Engineer: The target is a DUF6894 domain-containing protein from Microvirga.

Target sequence: MPRYFFHTFNGSAHPDTEGTELPGLEEAREEAVQTAGEIIRGQSKKSWKGCDWHMEVTDAAGRALFRLRFSLEELSGATS

Starting binder: GPATDERERALRRAVDRAITRGENEAAFRLLTRLHSFILENPAALPESRDDRVYAFAEILRLLRRAIRAATDPERAAELREMIRRLRELYLGPQ

Co-folded model of the target and the binder:
């Protein structure tokens, strides 16, 4: 069963050193969405301001398979 | 502390091996021990909320693997209850 690594970047790297065995890429994408959702829901609002949050999922050889990206963009007139 | 972190990592690796080998009863027993261990050692949790979120995400992936492997609906329900209790511990009010 392939092992996938869910690395997160939010100004700093949060590497996944353990990984998770999943049947294939479809399950890895589903897991990535669920993990990202939990992190986004749980993180402090300060962590999102002007940040370029993303998750890069790799195989055991370190080959990048796909990326999820989330950002908060302040538009003109916003000051807080 | 360091000894508590090492014990947790050892339990996590044991669960990972049991699930990988299809040893679902052993995996469940080890998860029960890991779950109890974490609940009994709240001082070992990261102080920052962001670090808690990442720590919770790691254990949650392990529990979701076990749920996918569960063939007994009662077992799956017990694993989901473990998730609920851990979410409250990691992400609830301090």

Analyst: Every structure and outcome here is predicted; none comes from measurement.

Engineer: The first step changes the binder's arginine 87 to leucine, in helix 4. Beneficial, detrimental or neutral?

Analyst: Detrimental, by prediction. Arg87 forms a salt bridge with target Glu38, despite lying near the positive target Arg41. Leucine makes no lasting contact, and binder Phe56 also leaves Glu38. The charge pair seems worth the nearby repulsion.

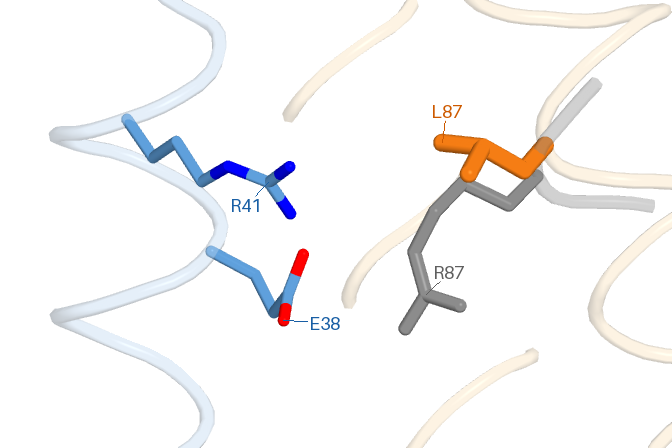
Arginine 87 to leucine near target Glu38 and Arg41, with the old side chain gray, the new one orange and target residues blue. Dashes in these pictures mark polar contacts in a single prediction; some don't hold up in repeat predictions, and the text doesn't count them.

Engineer: Do threonine 20 to serine, in helix 1, and phenylalanine 56 to leucine, in helix 3, together outperform the parent, our best design so far?

Analyst: Yes, in the prediction, so this becomes the parent. Serine keeps the hydrogen bond to target Glu21 without threonine's packing, and Leu56 only grazes target Glu38. Reduced packing doesn't explain the gain, and neither replacement can be credited alone.

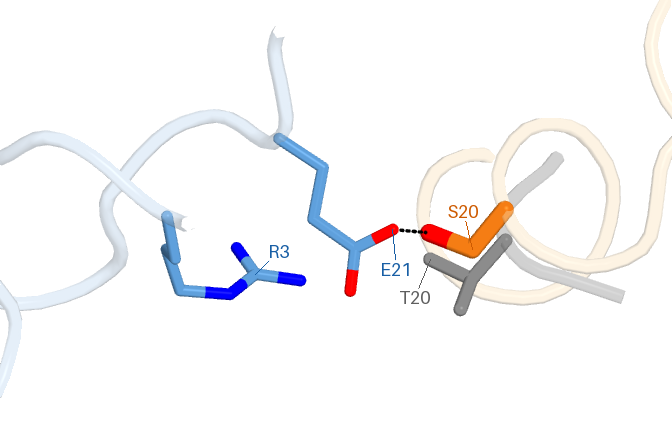
Threonine 20 to serine, with target Arg3 and Glu21.

Engineer: Would I regret ordering arginine 61 to valine and arginine 64 to lysine, both in helix 3, with arginine 87 to asparagine?

Analyst: Probably; predicted binding is far worse. Arg61 lies against target Phe6 and Glu31 and pairs with target Asp16, whereas valine reaches only target Thr35. Lys64 shifts the salt bridge from target Glu31 to Glu38, and Asn87 gives up Glu38 for a hydrogen bond to target Arg41. Losing several arginines on this acidic face is the likely cost.

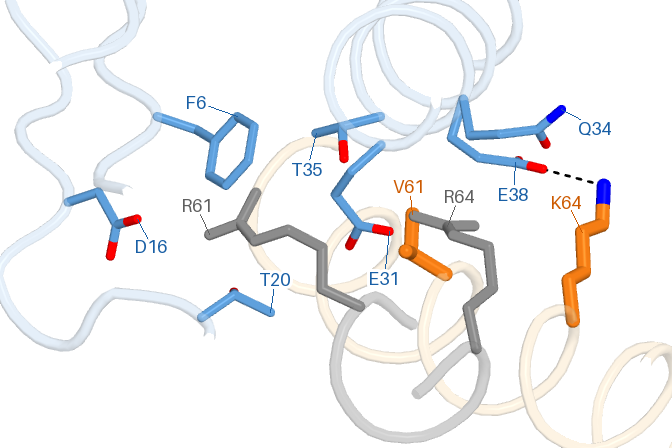
Arginine 61 to valine and arginine 64 to lysine, with target Phe6, Asp16, Glu31, Thr35 and Glu38.

Engineer: Are arginine 49 to tyrosine and tyrosine 54 to aspartate, in helix 3, tolerated without loss of affinity?

Analyst: No, predicted affinity falls sharply. Tyr49 preserves the hydrogen bond to the backbone of target Gly42, so suspicion falls on position 54. Tyrosine there covers target Thr8, His14 and Ile39 and hydrogen-bonds to target Trp53. The small, charged aspartate hardly reaches that patch.

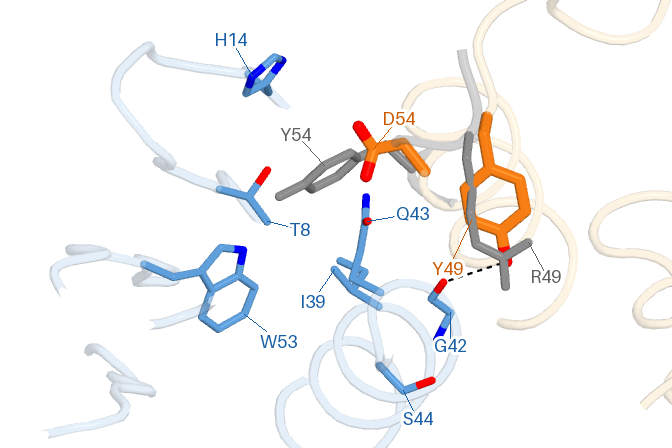
Tyrosine 54 to aspartate and arginine 49 to tyrosine, with target Thr8, His14, Ile39, Gly42 and Trp53.

Engineer: Which label fits serine 20 to lysine: beneficial, detrimental or neutral?

Analyst: Detrimental in the model. Lysine turns the hydrogen bond with target Glu21 into a salt bridge, but brings its charge close to target Arg3. That repulsion may outweigh the new pairing.

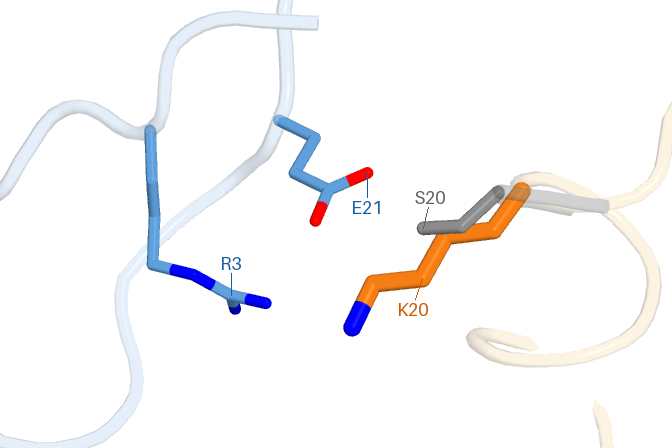
Serine 20 to lysine, with target Arg3 and Glu21.

Engineer: Is it correct that valine 53 to tyrosine, in helix 3, with arginine 64 to proline beats the parent?

Analyst: Incorrect; it is predicted to do far worse. Val53 normally nestles against target Ile39 and Gly42, but this variant has no reliable placement from which to read contacts. Tyrosine may be too bulky there, and proline may disrupt the helix.

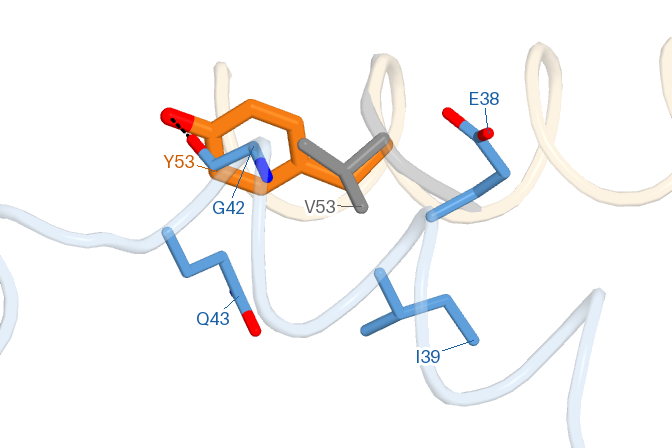
Valine 53 to tyrosine, with target Glu38, Ile39, Gly42 and Gln43.

Engineer: Would I regret arginine 12 to lysine in helix 1, arginine 64 to histidine, and leucine 91 to lysine in helix 4?

Analyst: Probably; computed binding drops steeply. Lys12 loses the salt bridge to target Glu18, though binder Arg13 takes it over, and Leu91 has only a glancing contact to lose. His64 holds target Gln34 but forfeits the bridge to target Glu31, plausibly the main damage.

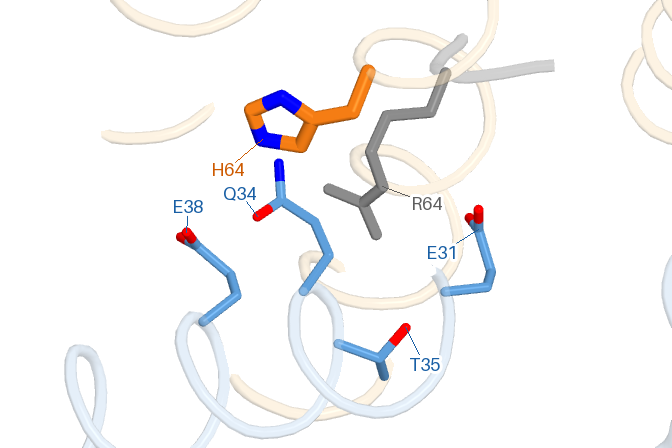
Arginine 64 to histidine, with target Glu31, Gln34, Thr35 and Glu38.

Engineer: Does affinity survive arginine 64 to glutamine plus arginine 68 to histidine, further along helix 3?

Analyst: No, the predicted loss is large. Both arginines pair with target Glu31 in the parent. Glutamine merely brushes target Gln34 and histidine finds no stable partner, so Glu31 loses both bridges.

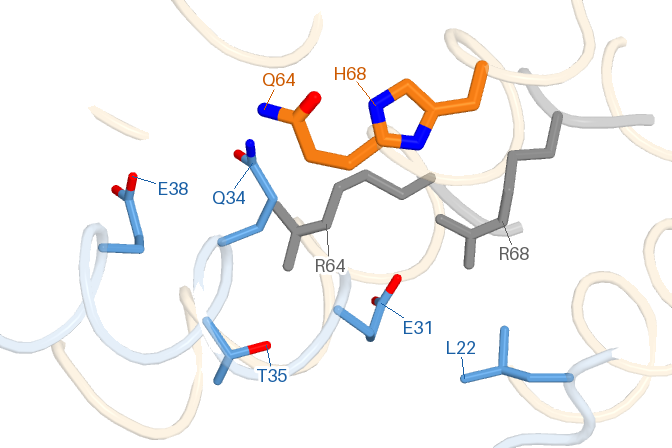
Arginine 64 to glutamine and arginine 68 to histidine, with target Leu22, Glu31, Gln34 and Thr35.

Engineer: How would you label leucine 31 to alanine in helix 2, arginine 65 to methionine in helix 3, and aspartate 72 to serine in a loop?

Analyst: Beneficial, as predicted binding goes, and all three carry forward. Binder positions 31 and 72 have no persistent target contact before or after. Met65 still packs against target Thr20 but drops arginine's contacts with target Glu21. Binder Arg61 gains target Thr20, while binder Arg68 releases target Glu31. Snugger packing around that threonine may help, but no replacement is isolated.

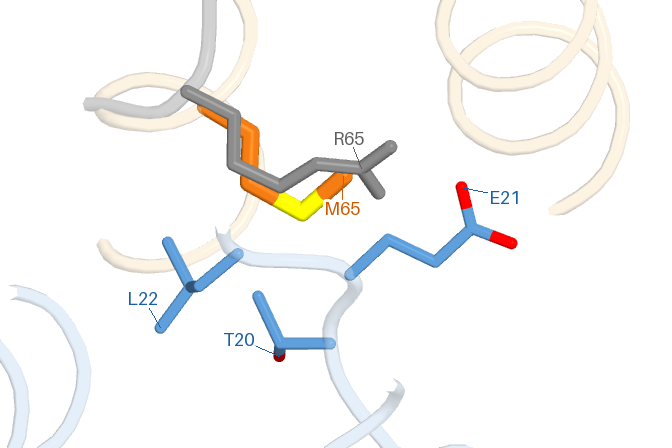
Arginine 65 to methionine, with target Thr20, Glu21 and Leu22.

Engineer: Does aspartate 16 to leucine, in helix 1, outperform the new parent?

Analyst: No, it underperforms in the prediction. Binder Asp16 forms a salt bridge with target Arg3, while leucine rests against target Glu18 instead. A greasy contact with a charged residue is apparently a poor substitute.

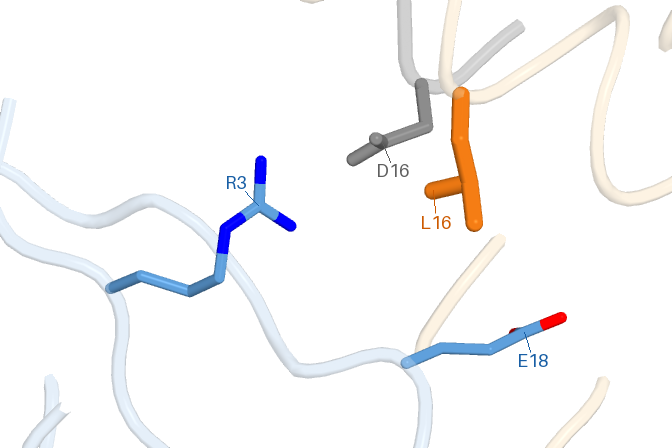
Aspartate 16 to leucine, with target Arg3 and Glu18.

Engineer: Is arginine 61 to alanine an order I'd regret?

Analyst: Probably; modelled binding gets worse. Arginine packs against target Phe6, Thr20 and Glu31, hydrogen-bonds to that threonine and pairs with target Asp16. Alanine only skims target Glu31 and Thr35, suggesting that both length and charge matter.

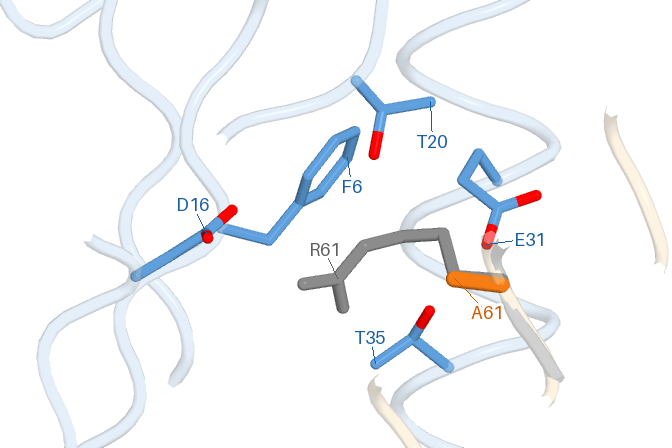
Arginine 61 to alanine, with target Phe6, Asp16, Thr20, Glu31 and Thr35.

Engineer: Is aspartate 50 to glutamate, in helix 3, tolerated?

Analyst: Yes, and predicted affinity even improves, making this the parent. Aspartate hydrogen-bonds to target Ser47 and the backbone of target Ser44, whereas glutamate sits loosely near target Asn10, His14 and Gln43. Binder Arg61 gains a hydrogen bond to target Thr35, but the local contacts don't account for the improvement.

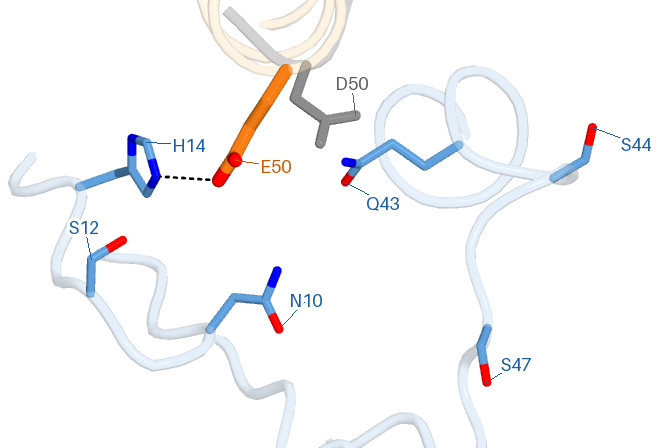
Aspartate 50 to glutamate, with target Asn10, His14, Gln43, Ser44 and Ser47.

Engineer: Choose a label for arginine 68 to isoleucine.

Analyst: Neutral by prediction, so the parent stays. Arg68 now lies against target Glu27 and pairs with target Glu30, and isoleucine does neither. A salt bridge whose partner varies between designs may contribute little.

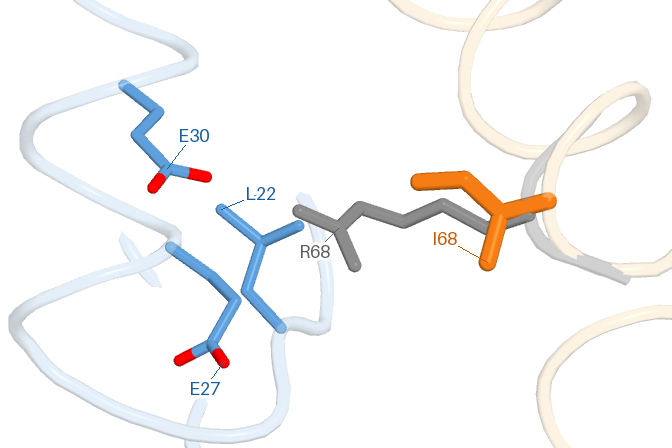
Arginine 68 to isoleucine, with target Leu22, Glu27 and Glu30.

Engineer: Is it correct that arginine 64 to alanine outperforms the parent?

Analyst: Incorrect; its predicted binding is far weaker. Arginine pairs with target Glu31, packs against target Gln34 and hydrogen-bonds to target Thr35. Alanine scarcely reaches that helix, and binder Arg61 loses Thr35 too. This step isolates Arg64, and its loss could explain much of the earlier declines involving it.

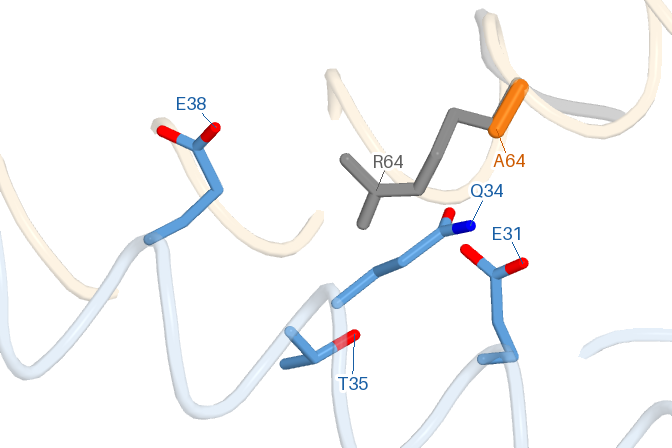
Arginine 64 to alanine, with target Glu31, Gln34, Thr35 and Glu38.

Engineer: Would I regret leucine 60 to alanine, in helix 3?

Analyst: Not really; predicted binding is about unchanged, and the parent keeps leucine. Its packing against target Glu38 disappears, but binder Leu56 and Ala57 pick up that residue, which may compensate.

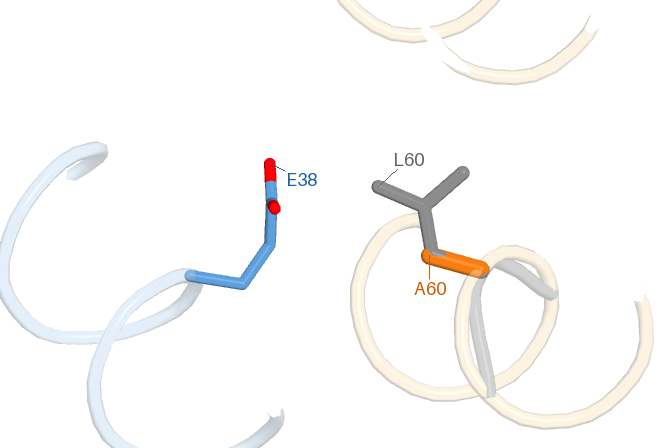
Leucine 60 to alanine, with target Glu38.

Engineer: Is arginine 12 to serine with arginine 64 to histidine tolerated?

Analyst: No, computed affinity drops greatly. Binder Arg13 again replaces Arg12 at target Glu18. His64 packs against target Gln34 but misses target Glu31 and Thr35. Being shorter and mostly uncharged, histidine seems unable to do arginine's job.

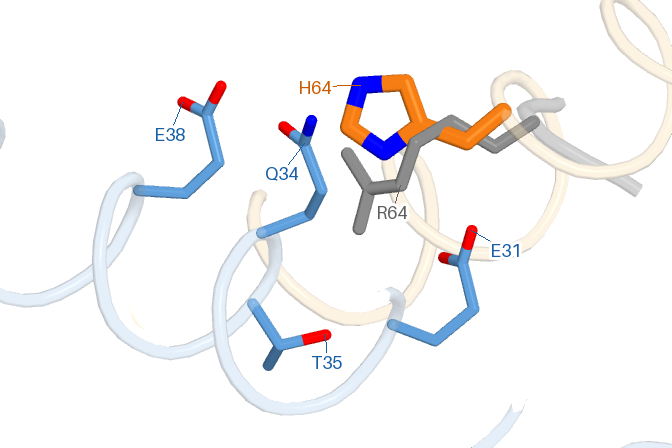
Arginine 64 to histidine, with target Glu31, Gln34, Thr35 and Glu38.

Engineer: Valine 53 to threonine with alanine 57 to lysine, in helix 3: beneficial, detrimental or neutral?

Analyst: Strongly detrimental in the prediction. Both original residues press against target Ile39, and the variant has no dependable binding arrangement. Added polarity and bulk could spoil a close hydrophobic fit, though either replacement may be responsible.

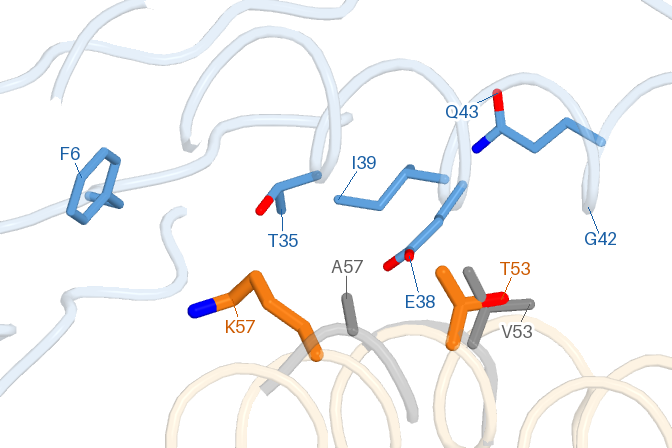
Alanine 57 to lysine and valine 53 to threonine, with target Phe6, Thr35, Ile39 and Gly42.

Engineer: Does arginine 49 to lysine with glutamate 50 to aspartate beat the parent?

Analyst: No, it is predicted to underperform. Lysine loses the hydrogen bond to the backbone of target Gly42, and aspartate makes only faint contact with target Gln43, Ser44 and Ser47. Undoing the earlier gain at position 50 could explain some or all of it.

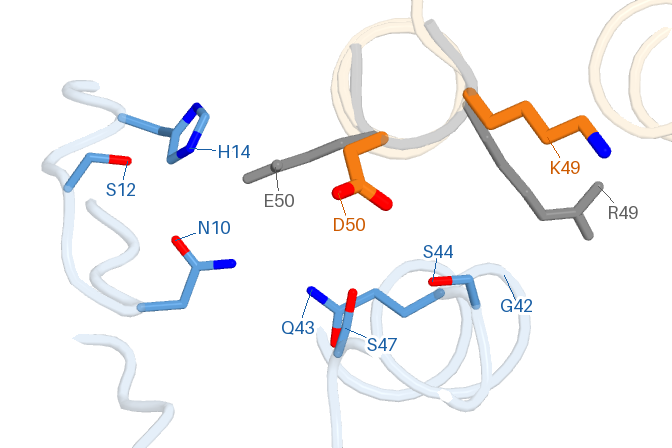
Glutamate 50 to aspartate and arginine 49 to lysine, with target Gly42, Gln43, Ser44 and Ser47.

Engineer: Which design is best overall?

Analyst: The parent from step 12, with a confidently modelled interface and far better predicted binding than the start. It carries the replacements Ser20, Ala31, Glu50, Leu56, Met65 and Ser72.

Final binder: GPATDERERALRRAVDRAISRGENEAAFRLATRLHSFILENPAALPESREDRVYALAEILRLLRMAIRAATSPERAAELREMIRRLRELYLGPQ

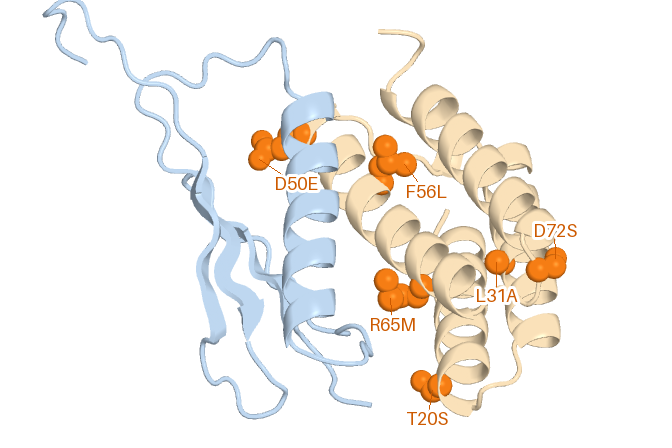
The final complex, with the target pale blue, the binder pale orange and side chains that differ from the start as orange spheres.

Engineer: What does this target want from a binder?

Analyst: The predictions favor long, positive side chains against its acidic face, above all binder Arg64 at target Glu31, then Arg61 at target Asp16 and Arg87 at target Glu38. Near target Arg3, they favor aspartate at binder position 16 and serine over lysine at 20. Glutamate beats aspartate at 50, while binder positions 60 and 68 each accept the substitute tried.

On evidence from combined replacements, they also favor aromatic Tyr54 and small, nonpolar Val53 and Ala57 on the binder, all around target Ile39. They argue against crowding or charging that patch, adding positive charge beside target Arg3, and giving up binder Arg64.